Redesigning a nanobody against a phage tail assembly protein, round by round

The target was a phage tail assembly protein, part of the machinery that builds a bacteriophage tail; the chain used here may be only one domain of it. Everything reported below about structure or binding was computed, and none of it was measured.

Target sequence: MNAVIDPKEFDAAQAAAAKAAAAADPYTYTHKLQKPLDYEGKHYESLTFNWGKLTGNDSIAIEAELTALNQPVIIPSMSAGYLIRMACRACTEPIGVDVIGAMSIRDYNTIRTKARNFLLRSDL

The site combined several kinds of surface. E40 and G41 sat in a loop, with K42 on the neighboring strand. P94, I95 and G96 formed a second loop, leading into V97 and D98 on a helix. Other helical residues, E65, L69, R85, C88 and R89, completed the patch. It therefore offered acids at E40, E65 and D98, bases at K42, R85 and R89, and greasy surface around L69, P94, I95 and V97.

The binder was a nanobody, a single antibody domain that usually grips its target through three loops, CDR1, CDR2 and CDR3. Residue numbers simply count along each chain as shown.

Starting nanobody sequence: QVQLVESGGGLVQAGGSLRLSCAASGIDPRYSRMAWYRQDPGKQRALVARITSDGITEYDDSVKGRFTISRDNAKNTVHLQMNSLKPEDTAVYYCNAFDRMIGIDYWGQGTQVTVSS

In the starting model, CDR1 placed Y31 against P94 and R33 beside E40, with salt bridges from R33 to E40 and D98. In CDR2, R50 paired with E40, T52 touched E40, D54 paired with K42, and I56 lay over G41 and K42. In CDR3, R100 formed salt bridges with E40 and D98, while its backbone hydrogen-bonded to the backbone of V97. F98 touched D98, M101 met C88 and R89, I102 sat on E65, and I104 reached L69. This design was the first incumbent.

The first round tested D54->L in CDR2. The mutation appeared strongly detrimental to binding in the prediction, and the incumbent stayed. D54 had been the salt-bridge partner of the target's K42. Leucine is uncharged and cannot replace that pairing, which probably contributed to the loss. The model gave no reliable placement for the variant, so any new contacts of L54 could not be read.

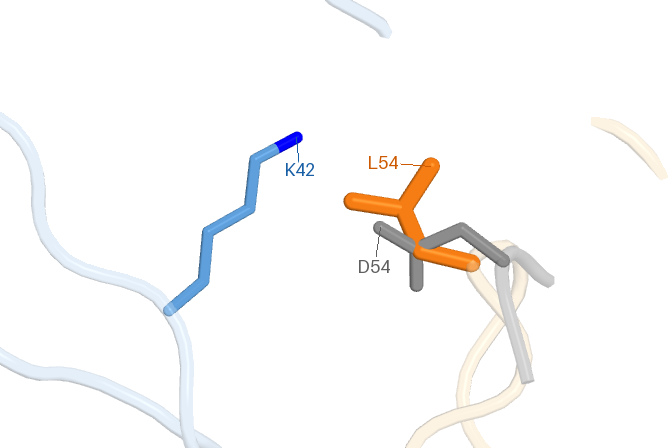
D54->L near the target's K42, with the old side chain in gray, the new one in orange and the target in blue, the variant being laid onto the earlier design's pose. Throughout, dashed lines are the polar contacts of just the one model drawn; only those that persist from model to model count as bonds in the text.

The next mutation was R33->F in CDR1. For this variant, the predicted strength of binding persisted at about the same level, and the incumbent was kept. The salt bridges from R33 to E40 and D98 disappeared, but F33 settled against the target's Y39 and E40. Elsewhere, Y31 gained contact with I95, I102 reached L69, and the R100 side chain hydrogen-bonded to the backbone of P94. Against that, T52 lost its contact with E40, and R100 lost its salt bridge to E40 and its contact with G96. New nonpolar contact may have offset the missing charge.

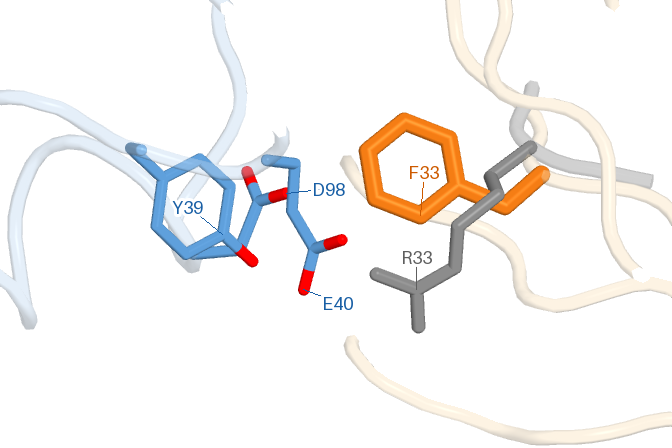
R33->F in CDR1, shown with Y39, E40 and D98 of the target.

The following round changed Y31->N, also in CDR1. The short version: likely worse binding, by a plain margin, and no change to the incumbent. Y31 had rested its aromatic ring on the target's P94. Asparagine is smaller and polar, so it was probably a poorer partner for that nonpolar surface. The variant's pose was too uncertain to show where N31 would go.

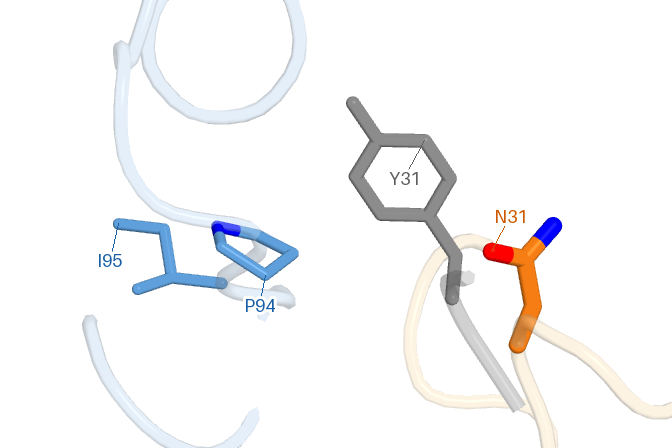
Y31->N in CDR1, shown with P94 and I95 of the target.

T52->S came next, a small trim in CDR2. It appeared detrimental to binding in the prediction, again by a plain margin, so the incumbent remained in place. T52 had touched the target's E40. Serine keeps the hydroxyl but lacks threonine's methyl group, and the lost bulk may have weakened that contact. This is a tentative reading, because the variant had no dependable modelled pose.

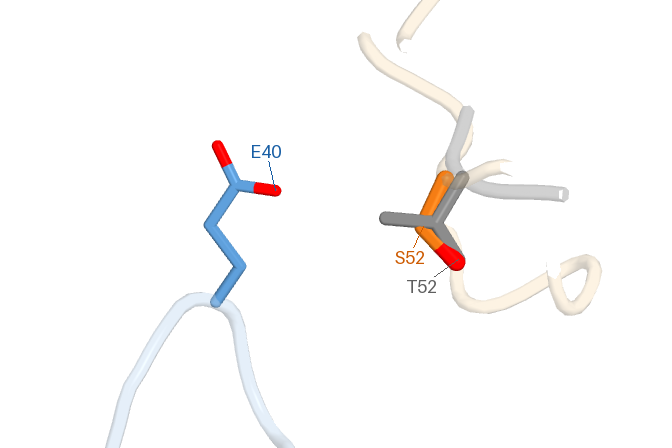
T52->S in CDR2, shown with E40 of the target.

The work then returned to CDR1 with R33->Y. For this variant, the predicted strength of binding shrank plainly, and the incumbent was retained. Tyrosine, like phenylalanine, gives up the positive charge that R33 used to pair with E40 and D98. Yet F33 had been predicted to hold its ground, so lost charge alone does not explain this result. The two aromatic variants differ only by tyrosine's hydroxyl, and with no trustworthy pose for Y33, the contacts do not show why that mattered.

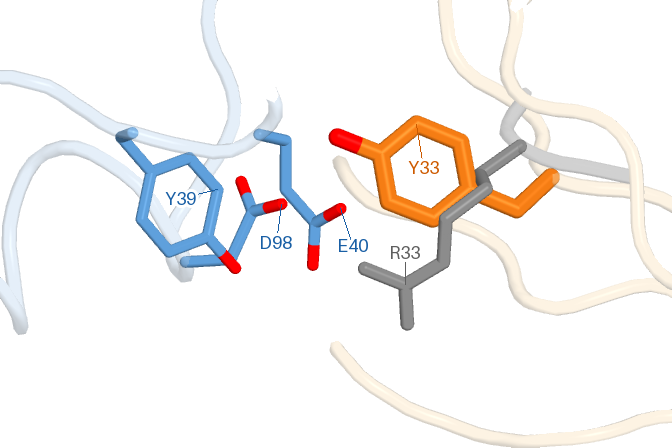
R33->Y in CDR1, shown with Y39, E40 and D98 of the target.

Y31->I put a greasy but non-aromatic side chain at the CDR1 position that faces P94. The short version: likely much worse binding, and the incumbent stood. Isoleucine is hydrophobic, so a nonpolar character was evidently not enough by itself in the prediction. Losing the broad aromatic ring is the likelier problem, and it would also fit the result for N31. The model could not place I31 with confidence.

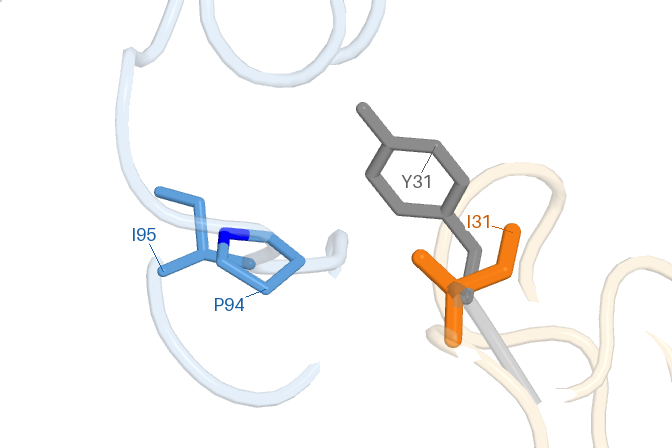
Y31->I in CDR1, shown with P94 and I95 of the target.

G103->D moved attention to CDR3. The mutation appeared inconsequential for binding in the prediction, and the incumbent was not replaced. G103 had made only marginal contact with the target's V97, and D103 made no lasting contact at all. Around it, Y31 shifted from P94 to I95 and M101 gained contact with E65, while R50 lost its salt bridge to E40 and F98 came away from D98. R30 also ended up near R89, a pairing of like charges. These gains and losses may roughly have cancelled.

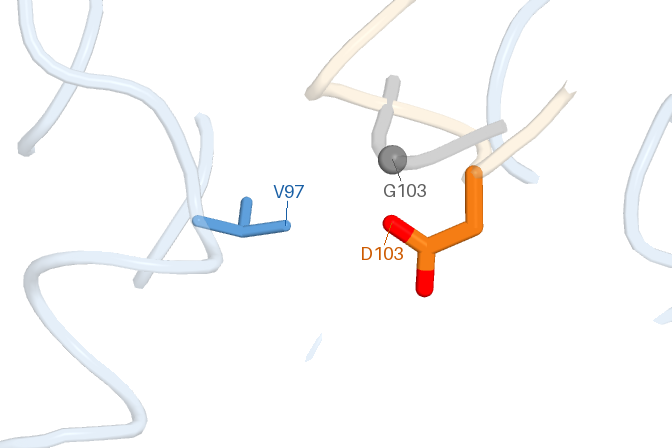
G103->D in CDR3, shown with V97 of the target.

The next round made a conservative swap, R100->K, in CDR3. For this variant, the predicted strength of binding grew plainly, and it became the new incumbent. K100 kept the salt bridges to the target's E40 and D98, the contact with D98, and the backbone hydrogen bond to V97. It gave up the contact that R100 had made with G96, and R50 elsewhere lost its salt bridge to E40. Keeping the positive charge fits with a preserved interface, but the listed contacts do not explain why lysine should be better than arginine.

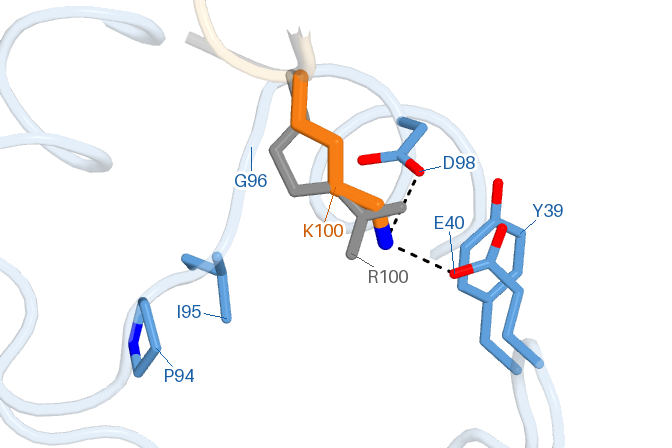
R100->K in CDR3, shown with the target residues around it, chiefly E40 and D98.

With K100 in place, Y31->E was tried in CDR1. The short version: likely much worse binding, so the K100 design remained the incumbent. In that design Y31 lay against both P94 and I95. Glutamate replaces the aromatic ring with a negatively charged chain, which is poorly suited to such nonpolar neighbors. The variant lacked a dependable pose, so the fate of E31 itself is unknown.

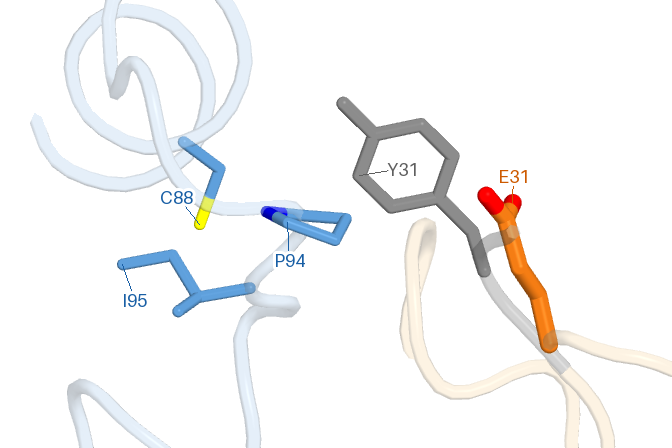
Y31->E in CDR1, shown with C88, P94 and I95 of the target.

E58->K reversed a charge in CDR2. It appeared beneficial to binding in the prediction, by a plain margin, and was carried forward with K100 as the new incumbent. Neither E58 nor K58 held any steady contact with the target. The only listed change was a loss: R33 no longer rested against E40, though its salt bridge there remained. The contacts therefore leave the gain unexplained.

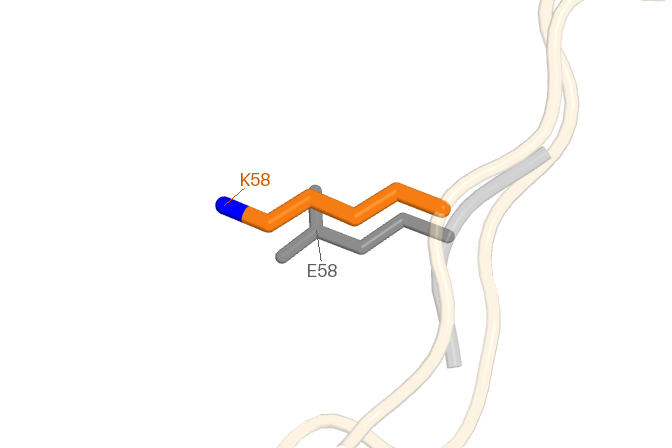
E58->K in CDR2, where no target residue lies close enough to be drawn.

On this new background, R33->D was tested in CDR1. For this variant, the predicted strength of binding shrank greatly, and the incumbent held. R33 had been forming a salt bridge with the target's E40. Aspartate turns that positive charge negative, so attraction to E40 would probably become repulsion. No reliable pose was available to show whether D33 moved away.

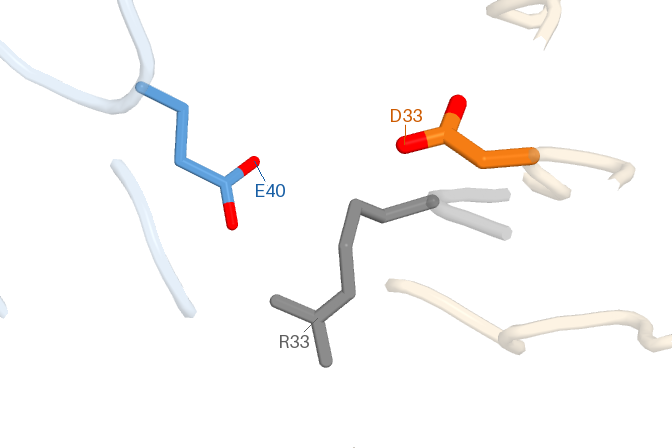
R33->D in CDR1, shown with E40 of the target.

I56->G stripped a side chain from CDR2. The short version: likely worse binding, plainly so, and the incumbent was unchanged. I56 had covered the target's G41 and K42, whereas G56 made no lasting contact. Glycine has no side chain to fill that space, so lost contact is the probable reason.

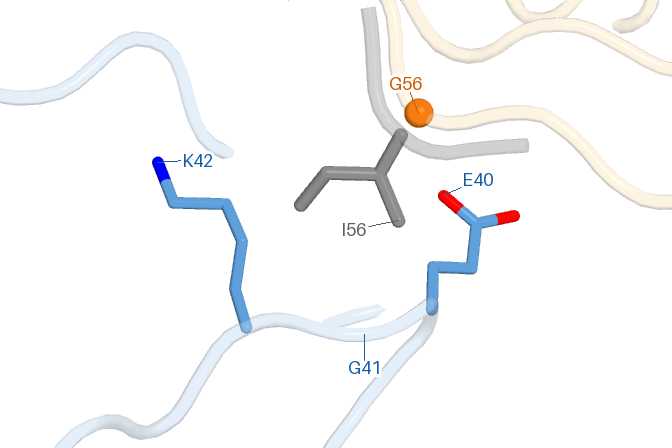
I56->G in CDR2, shown with E40, G41 and K42 of the target.

R33->H was another attempt at the CDR1 position facing E40. It appeared strongly detrimental to binding in the prediction, and the incumbent stayed. Histidine is shorter than arginine and often uncharged, so it was probably a weaker partner for E40. Because F33 had earlier been tolerated, though on a different background, missing charge cannot be the whole account. H33 had no pose firm enough to settle the matter.

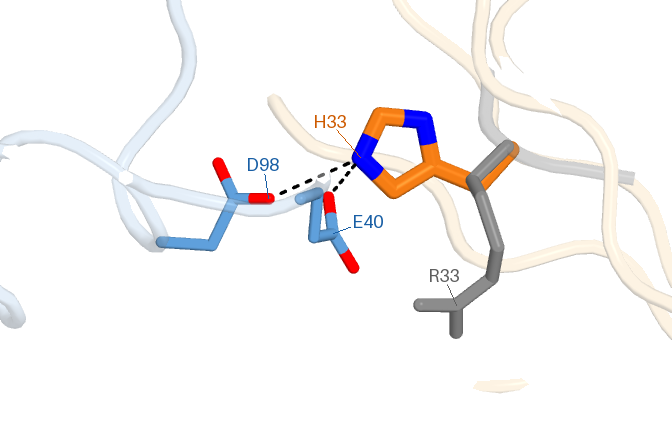
R33->H in CDR1, shown with E40 and D98 of the target.

K100->N then probed the CDR3 lysine that had been carried forward. For this variant, the predicted strength of binding shrank greatly, leaving the incumbent as it was. K100 had formed salt bridges with the target's E40 and D98, and its backbone had bonded to V97. Asparagine is polar but neutral, so it cannot supply the charge those acids had been paired with, a likely reason for the drop. The modelled pose was too uncertain to say which other contacts survived.

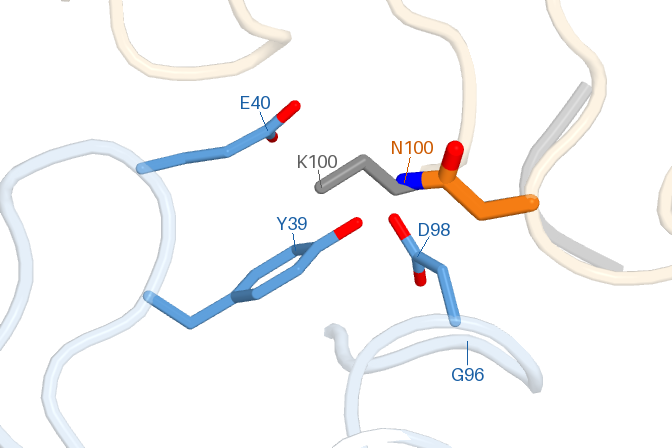
K100->N in CDR3, shown with Y39, E40, G96 and D98 of the target.

G103->M revisited the CDR3 glycine. The short version: likely better binding, by a plain margin, and the variant became the incumbent. Where G103 had offered V97 little, M103 lay against both V97 and D98. M101 also moved, gaining E65 and R85 but leaving R89. In exchange, F98 lost its contact with D98, I102 lost its backbone hydrogen bond to R85, and R30 came near the like-charged R89. The added nonpolar bulk beside V97 probably helped.

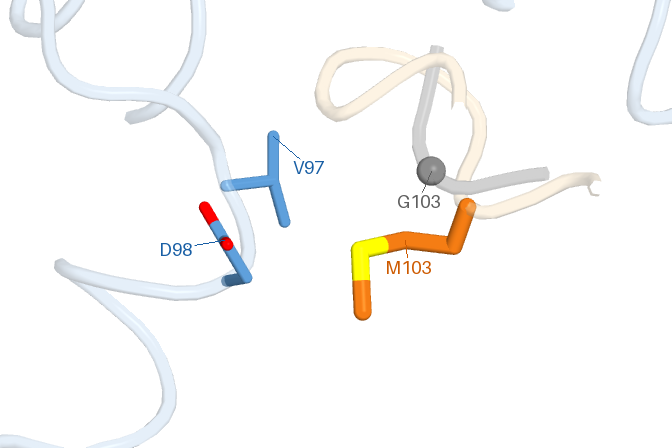
G103->M in CDR3, shown with V97 and D98 of the target.

The best design overall was this last incumbent, the starting nanobody with R100->K, E58->K and G103->M. Its binding was predicted to be far stronger than the start's, and its modelled interface was confident.

Final nanobody sequence: QVQLVESGGGLVQAGGSLRLSCAASGIDPRYSRMAWYRQDPGKQRALVARITSDGITKYDDSVKGRFTISRDNAKNTVHLQMNSLKPEDTAVYYCNAFDKMIMIDYWGQGTQVTVSS

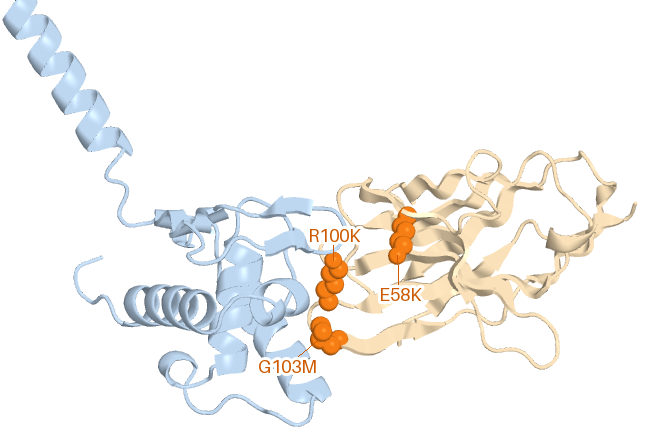
The whole final complex, with the target in pale blue, the binder in pale orange, and the side chains that differ from the start as orange spheres.

For the next binder against this target, the predictions favor a positive charge at position 100, facing E40 and D98. Lysine ranked above arginine there, while neutral asparagine was much worse. Position 31 favors tyrosine against P94 and I95; polar, aliphatic and acidic replacements all lost ground, so an aromatic ring looks important, though no other aromatic was tried.

Position 33 is subtler. Arginine pairs with E40 and remains the safest choice, and phenylalanine was about as good on the starting background. Tyrosine, histidine and especially aspartate should be avoided, and no single property explains the whole set.

In CDR2, the predictions favor an acid at 54 for K42, threonine at 52 beside E40, and a real side chain such as isoleucine at 56 over G41 and K42. Each of these rests on one substitution. Lysine at 58 was favored over glutamate for reasons the contacts do not reveal. At 103, methionine against V97 and D98 was favored over glycine, while aspartate brought no gain.

M101 and I102 also line the final interface, against E65, L69, R85 and C88, but neither was mutated, so their preferences remain open. Overall, the predictions favor positive charge toward E40 and D98, negative charge toward K42, and nonpolar bulk along P94, I95 and V97. They warn against placing acids near E40 or the P94 and I95 surface, and against trimming side chains that already fill the site.